User: The target is a DUF4143 domain-containing protein from Shewanella: MDKWSFLATVLEDDGRISEAIATGAAWEIWMQVELMIACRRLGWSVARELPYPAPLERKRLDMMFSDGREKVALELKVESAQTSGDALMAKVEDDRHKLALYPQSPGLSRWLLVLGYSWPVRCAMEDLERQQPERVILRIRGGIAAMLWEI

The starting minibinder is: NKEYYLRVFESKDGKIYATIQSLDRESGKEYRKKLKKLLKKAKPTKGYIDDDYVKFRVDKKDHSPSEIVDLVKKELPKIEWEYINVYKVQ

Here is the predicted structure of the unmutated complex.
Amino acid sequence: MDKWSFLATVLEDDGRISEAIATGAAWEIWMQVELMIACRRLGWSVARELPYPAPLERKRLDMMFSDGREKVALELKVESAQTSGDALMAKVEDDRHKLALYPQSPGLSRWLLVLGYSWPVRCAMEDLERQQPERVILRIRGGIAAMLWEI
Amino acid sequence: NKEYYLRVFESKDGKIYATIQSLDRESGKEYRKKLKKLLKKAKPTKGYIDDDYVKFRVDKKDHSPSEIVDLVKKELPKIEWEYINVYKVQ
């Protein structure tokens, strides 16, 4: 799956994401499960909470996808009532540094996926897109902003 | 209602990036022919298009951000843009 198609898949049901946000609950794990289901329906293998390779085995990777040819190591961060605006973007930077430690290999991509809805977060995503236009893709649908950052 | 976003920005690497997206997937299909014509006229060095999203890159030596905005508006004259963001370096 290419990265643009992946973002289209993430935003396929933006209304459902909006409903999850509206609960006020922490919805990040729910989103991981939704993505796993979507990827399995496409015929991909998926795993959650994998340890990083030694010597970093105490760190956990949110998700790993494979279509048999390529693999994606994915870290996910979502904006919620508990973590929004600048607080979210600080955690995004932490996840960027963490994912950069995941070893590179042929056929492996390292993606940081961020979902947000507030104006400050959209502005921060647009700034990142401007700063790294070949590594950052930003799609917006129904008030949900999805940023994919290739690390 | 139809929501259309346009982002055009200049990068330090001498390139200009443009992103056009519709938040209404059905409207994107209506404009697909015009979007393809837009890409042909822009002569991008890199581009992606699907039903509701376009992203392309041009060299700064061939275009300015303002010229790309004007081209987009000329080719898509009936779009009511919900959001237009233009950023120039300097």

Where do they meet?

Advisor: The binder's sheet covers the target's helix around Glu126, its Pro133 loop, the strand from Val136 to Arg141, and Trp4. Every structure and outcome here is computed, not measured. Substituted residues are the binder's, and those they touch are the target's. Each trial is compared with the best design so far.

User: Tyr5, on strand 1, touches Arg122 and Ile140; Tyr48, on strand 3, touches Trp4. Give me a call on tyrosine 5 to phenylalanine with tyrosine 48 to glutamine: keep, cut, or indifferent?

Advisor: Cut; predicted binding worsens sharply. No reliable complex emerges. Losing Tyr5's hydrogen bond to Arg122 or Tyr48's ring could be responsible.

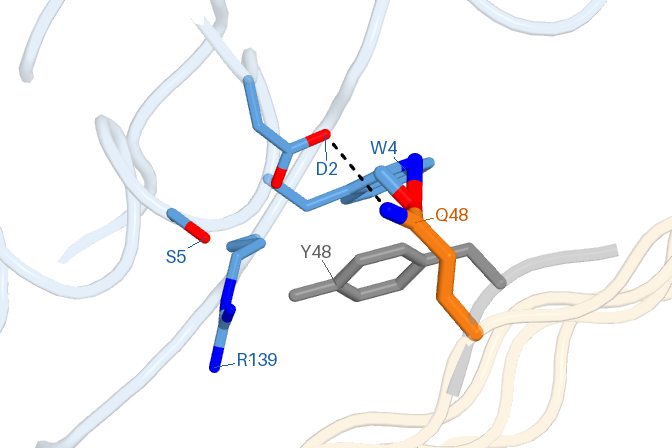
Tyrosine 48 to glutamine near Trp4 and Ser5, with old side chains gray, new ones orange and target residues blue. In every panel, a dashed line is a polar contact in that particular model; a bond that most other predictions lack is treated as absent in the text.

User: Gln21, on strand 2, hydrogen-bonds to Ile140's backbone; Tyr83, on strand 5, touches Trp119 and hydrogen-bonds to Glu126. Which direction does affinity move with glutamine 21 to leucine and tyrosine 83 to aspartate?

Advisor: Far downward, by prediction. The placement becomes uncertain. Leucine's side chain cannot hydrogen-bond, and aspartate may repel Glu126.

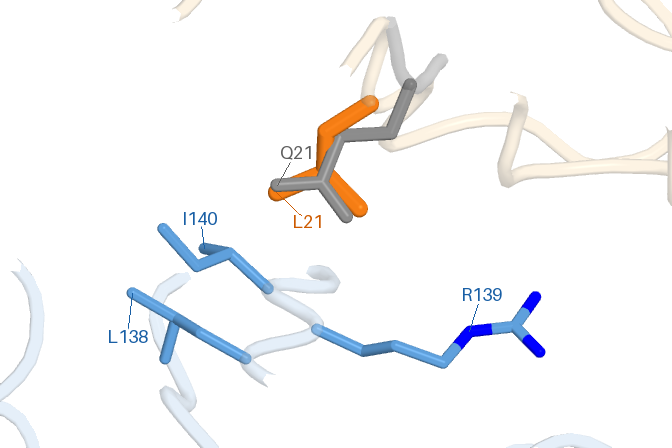
Glutamine 21 to leucine, overlaid on the earlier pose, near Arg139 and Ile140.

User: Lys46, on strand 3, pairs with Glu134; Lys55, on strand 4, hydrogen-bonds to the Pro133 and Val136 backbones. Do lysine 46 to arginine and lysine 55 to arginine improve or spoil binding?

Advisor: Neither, as modelled. Arg46 retains its salt bridge, while Arg55 trades the Val136 bond for a bridge to Glu129, perhaps an even exchange.

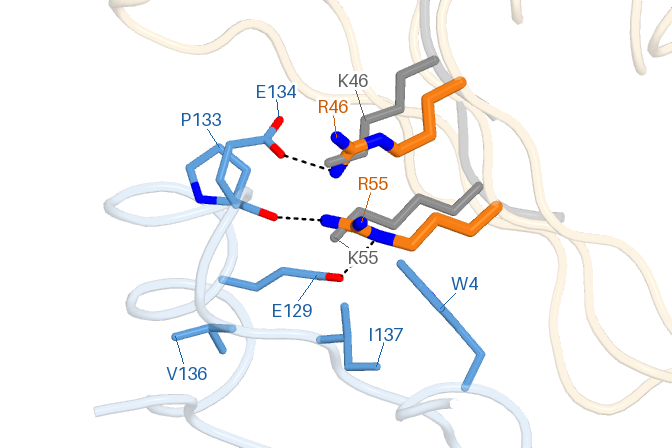
Lysines 46 and 55 to arginine, near Glu129, Pro133 and Glu134.

User: Tyr17, on strand 2, lies against Pro133 and hydrogen-bonds to Glu134; Tyr83 meets Trp119 and Glu126. Your call on tyrosine 17 to asparagine with tyrosine 83 to lysine?

Advisor: Cut; predicted binding falls steeply. The binder finds no convincing position, possibly because two broad rings disappear together.

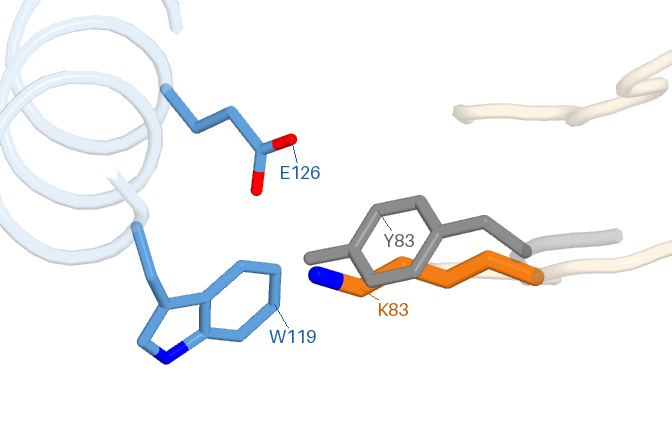
Tyrosine 83 to lysine, near Trp119 and Glu126.

User: Thr19, on strand 2, grazes Glu129; Asn85, on strand 5, hydrogen-bonds to Glu126. Where does affinity go with threonine 19 to valine and asparagine 85 to lysine?

Advisor: Upward, in the prediction, making this the best design so far. Val19 still grazes Glu129, Lys85 forms a salt bridge with Glu126, and binder Lys55 gains Trp4. The charge pair may help, but so may valine's preference for strands.

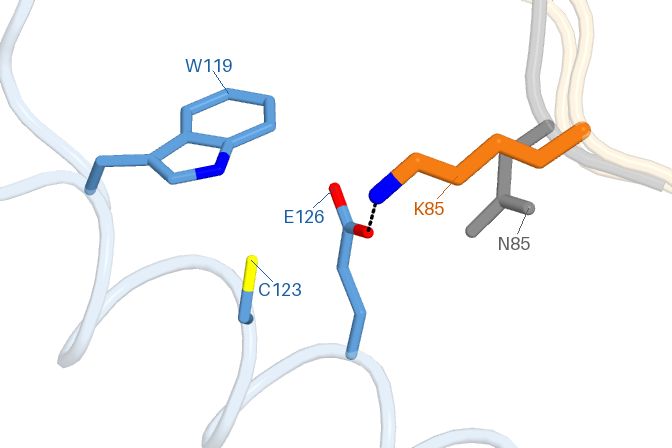
Asparagine 85 to lysine, near Trp119 and Glu126.

User: Lys46 pairs with Glu134; Lys55 meets Trp4, Pro133 and Val136. Do lysine 46 to methionine and lysine 55 to glutamate help or hurt?

Advisor: They hurt predicted binding badly. No dependable pose remains. Glutamate cannot donate hydrogen bonds to backbone carbonyls and brings negative charge toward an acidic patch, a plausible cause.

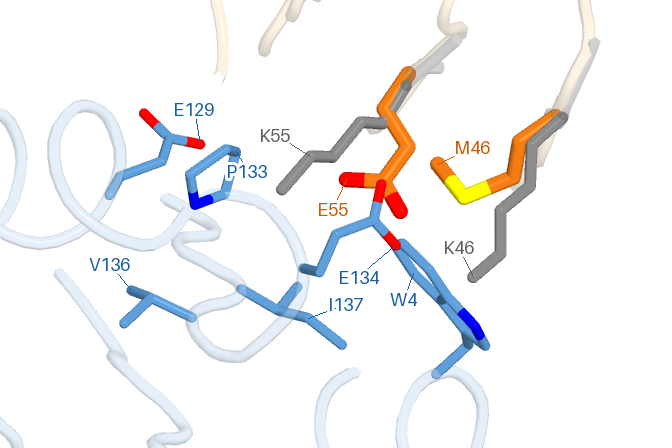
Lysine 46 to methionine and lysine 55 to glutamate, overlaid on the earlier pose, near Pro133 and Glu134.

User: Tyr17 covers Pro133 and Glu134; Lys85 pairs with Glu126. Keep or cut tyrosine 17 to methionine with lysine 85 to aspartate?

Advisor: Indifferent; predicted binding is flat, so neither carries forward. Met17 covers the same residues plus Trp4, suggesting methionine can replace the ring. Asp85 loses contact, but binder Arg7 switches from Glu129 to Glu126, perhaps compensating.

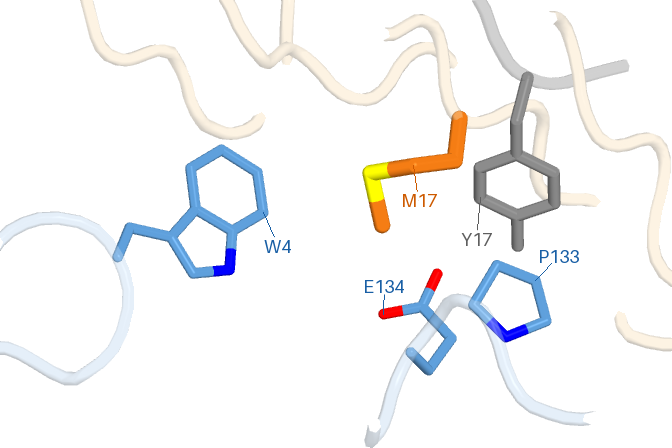
Tyrosine 17 to methionine, near Trp4, Pro133 and Glu134.

User: Arg25, in helix 1, sits near the similarly charged Arg141; Tyr53, on strand 4, touches Trp4 and Arg139. How does affinity move with arginine 25 to glutamine and tyrosine 53 to arginine?

Advisor: Steeply downward, as computed. The binder docks differently, with Gln25 out of contact and Arg53 meeting Glu129 and Ile140. A positive charge may be unwelcome beside Arg139.

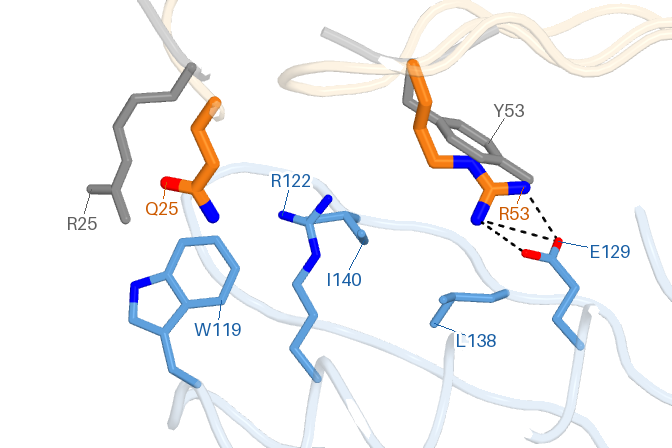
Tyrosine 53 to arginine and arginine 25 to glutamine, with the old binder overlaid on the new pose, near Glu129 and Ile140.

User: Tyr17 rests on Pro133 and Glu134; Lys85 bridges to Glu126. Do tyrosine 17 to asparagine and lysine 85 to isoleucine improve or spoil binding?

Advisor: They spoil predicted binding severely. The complex is unresolved. Since losing Lys85 is tolerated in the aspartate trial, suspicion leans toward the short, polar Asn17.

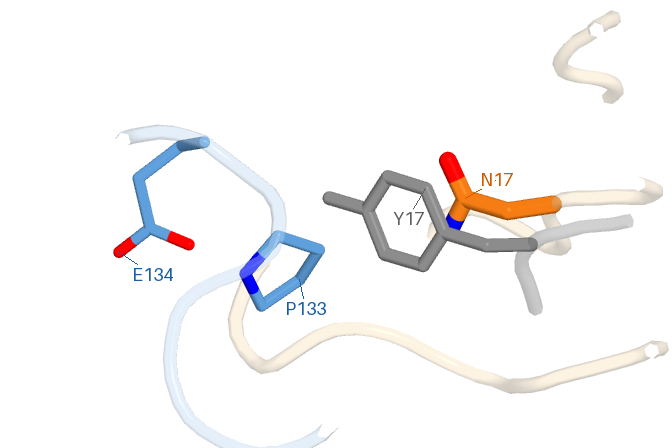
Tyrosine 17 to asparagine, near Pro133 and Glu134.

User: Ser11, on strand 1, brushes Arg130 and Pro133; Tyr53 touches Trp4 and Arg139. Your call on serine 11 to valine with tyrosine 53 to glutamate?

Advisor: Cut; modelled binding is much weaker. No trustworthy pose appears. With both charges faring poorly, position 53 may need a nonpolar surface, though neither is tested alone.

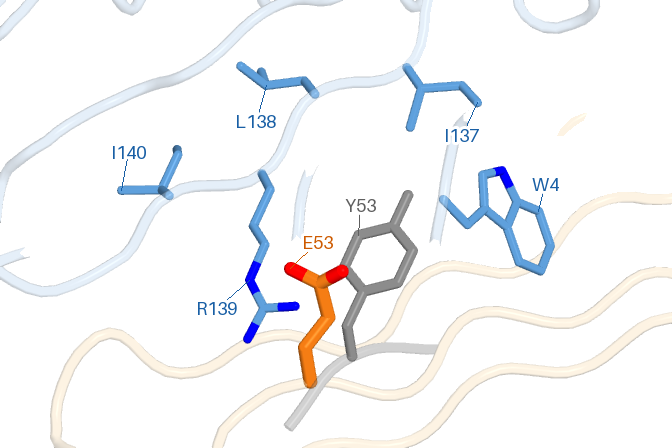
Tyrosine 53 to glutamate, near Trp4, Ile137 and Arg139.

User: Glu10, on strand 1, grazes Arg130; Lys85 pairs with Glu126. Which way does affinity go with glutamate 10 to arginine and lysine 85 to phenylalanine?

Advisor: Downward, by prediction. Arg10 makes no lasting contact, and Phe85 only skims Glu126 and Arg130. Binder Leu23 loses Ile140 and binder Tyr83 loses its hydrogen bond, so the cost may be spread across the interface.

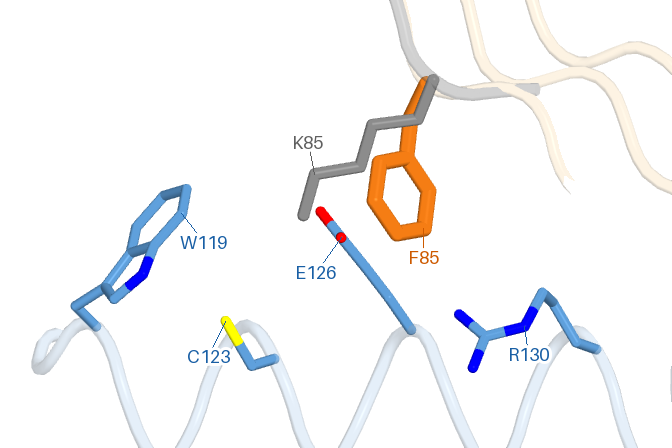
Lysine 85 to phenylalanine, near Glu126 and Arg130.

User: Ser11 brushes Arg130 and Pro133; Tyr53 meets Trp4 and Arg139. Do serine 11 to methionine and tyrosine 53 to phenylalanine help or hurt?

Advisor: They improve predicted binding, and this becomes the best design so far. Met11 settles against Pro133, and Phe53 against Ile137 and Arg139. Binder Tyr17 and Lys46 gain Trp4, and Lys46 pairs with Asp2, although binder Tyr5 and Arg7 shed contacts. Better nonpolar packing probably helps, through either substitution or both.

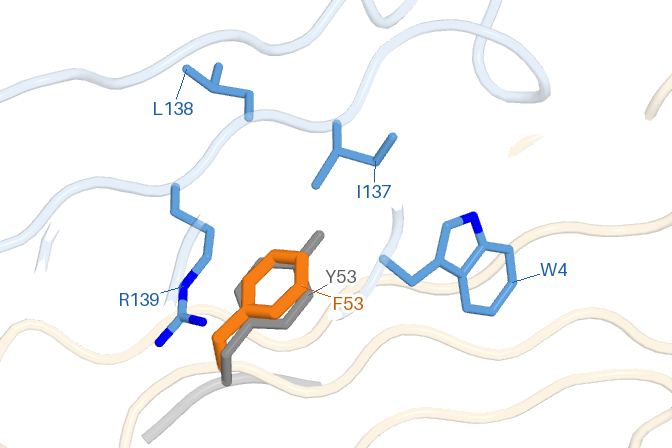
Tyrosine 53 to phenylalanine, near Trp4, Ile137 and Arg139.

User: Asp13, in a loop, has no steady partner; Tyr83 now only grazes Glu126. Keep or cut aspartate 13 to lysine with tyrosine 83 to glutamate?

Advisor: Indifferent; computed binding is level, so neither is adopted. Neither new residue holds onto the target, and both positions seem peripheral in this design.

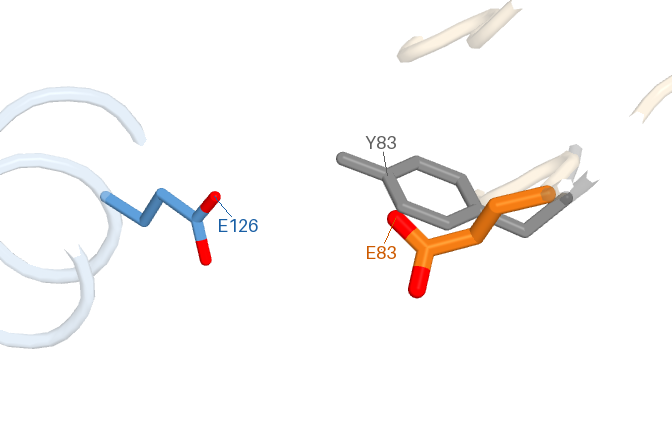
Tyrosine 83 to glutamate, near Glu126.

User: Gln21 lies against Arg139 and Ile140, bonding to the latter's backbone; Tyr87, on strand 5, rests on Arg130. Where does affinity go with glutamine 21 to aspartate and tyrosine 87 to tryptophan?

Advisor: Far downward, in the prediction. Yet both replacements preserve those contacts, and gains elsewhere accompany the losses, so the contacts leave this unexplained.

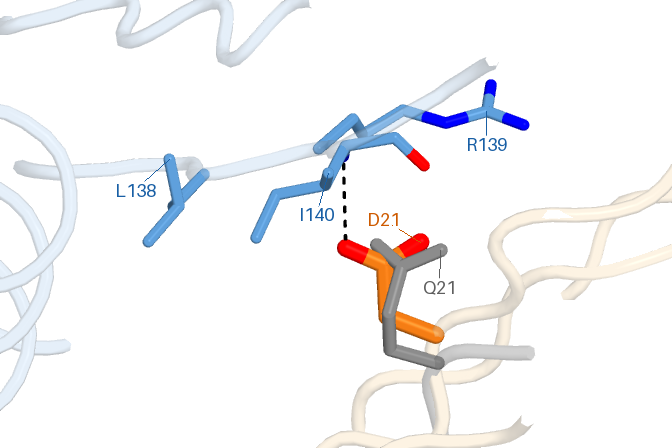
Glutamine 21 to aspartate, near Arg139 and Ile140.

User: Lys46 meets Asp2 and Trp4; Phe56, on strand 4, grazes Trp4. Do lysine 46 to methionine and phenylalanine 56 to tryptophan improve or spoil binding?

Advisor: Neither, as modelled, so both are left behind. Met46 stays on Trp4 without the salt bridge, and Trp56 has no steady contact. Charge at 46 looks dispensable here, which casts more suspicion on the earlier Glu55.

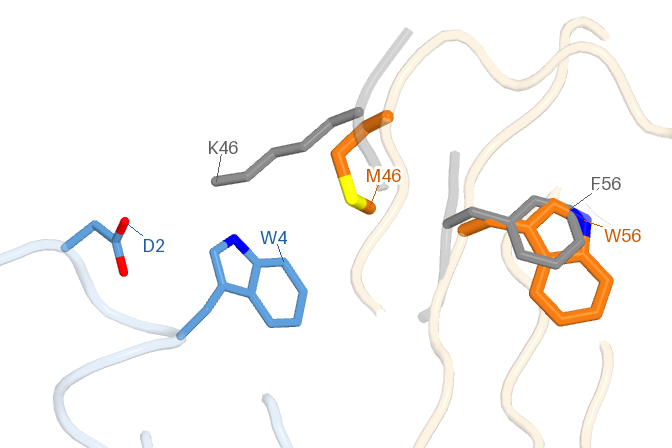
Lysine 46 to methionine and phenylalanine 56 to tryptophan, near Asp2 and Trp4.

User: Phe9, on strand 1, covers Glu129, Arg130 and Pro133; Lys55 meets Trp4 and the Pro133 and Val136 backbones. Your call on phenylalanine 9 to proline with lysine 55 to tryptophan?

Advisor: Cut; predicted binding drops heavily. No credible complex forms. Proline may disrupt the strand, while tryptophan may fit poorly where lysine reaches the target's backbone.

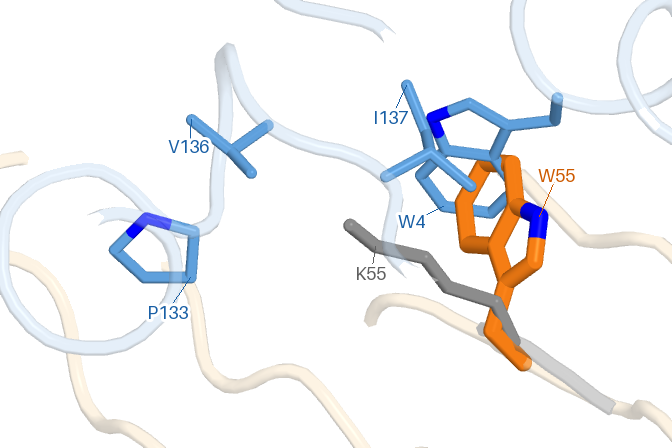
Lysine 55 to tryptophan, overlaid on the earlier pose, near Trp4, Pro133 and Val136.

User: Tyr17 covers Trp4, Pro133 and Glu134; Tyr83 grazes Glu126. How does affinity move with tyrosine 17 to asparagine and tyrosine 83 to asparagine?

Advisor: Sharply downward, as computed. Asn17 hardly reaches Pro133, and Asn83 has no steady partner. Every pairing with Asn17 fares badly, and this design tolerates losing Tyr83, so lost packing at 17 is the likelier cause.

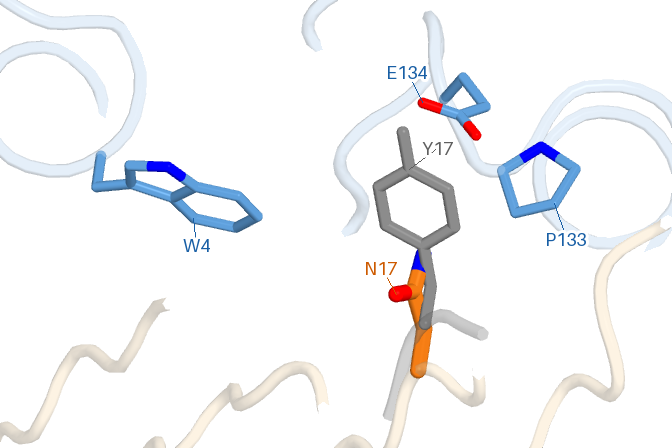
Tyrosine 17 to asparagine, near Trp4, Pro133 and Glu134.

User: Which design is best overall?

Advisor: The one carrying Met11, Val19, Phe53 and Lys85, predicted to bind far better than the start: NKEYYLRVFEMKDGKIYAVIQSLDRESGKEYRKKLKKLLKKAKPTKGYIDDDFVKFRVDKKDHSPSEIVDLVKKELPKIEWEYIKVYKVQ

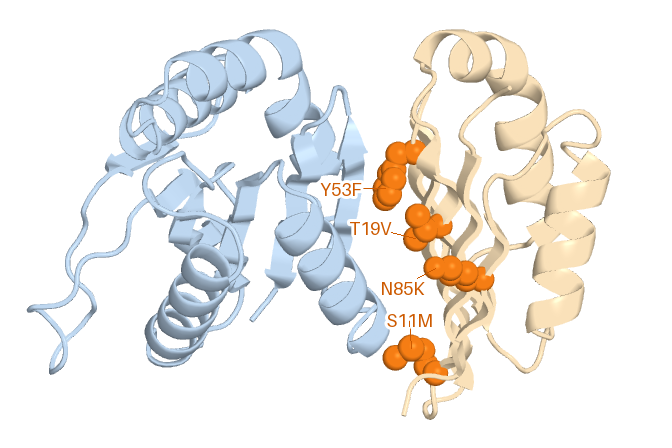
The final complex, target pale blue and binder pale orange, with changed side chains as orange spheres.

User: What does this target want from a binder?

Advisor: The predictions favor large, uncharged side chains around the target's Pro133: binder Phe9, Met11, and tyrosine or methionine at 17. Binder Phe53 suits the target's Ile137 and Arg139, Tyr48 covers Trp4, and Tyr87 rests on Arg130.

Polar contacts surround this packing. Binder Gln21 and a lysine or arginine at 55 hydrogen-bond to the target's backbone. Binder Arg7 pairs with Glu129, and binder Asp50 and Asp52 with Arg139 and Arg141, though those three positions go untested. Binder positions 46, 83 and 85 tolerate some change, and Lys85's bridge is not among the final contacts.

The predictions disfavor asparagine at 17, either charge at 53, glutamate or tryptophan at 55, proline at 9, and leucine or aspartate at 21. Each of these warnings is an inference from paired substitutions.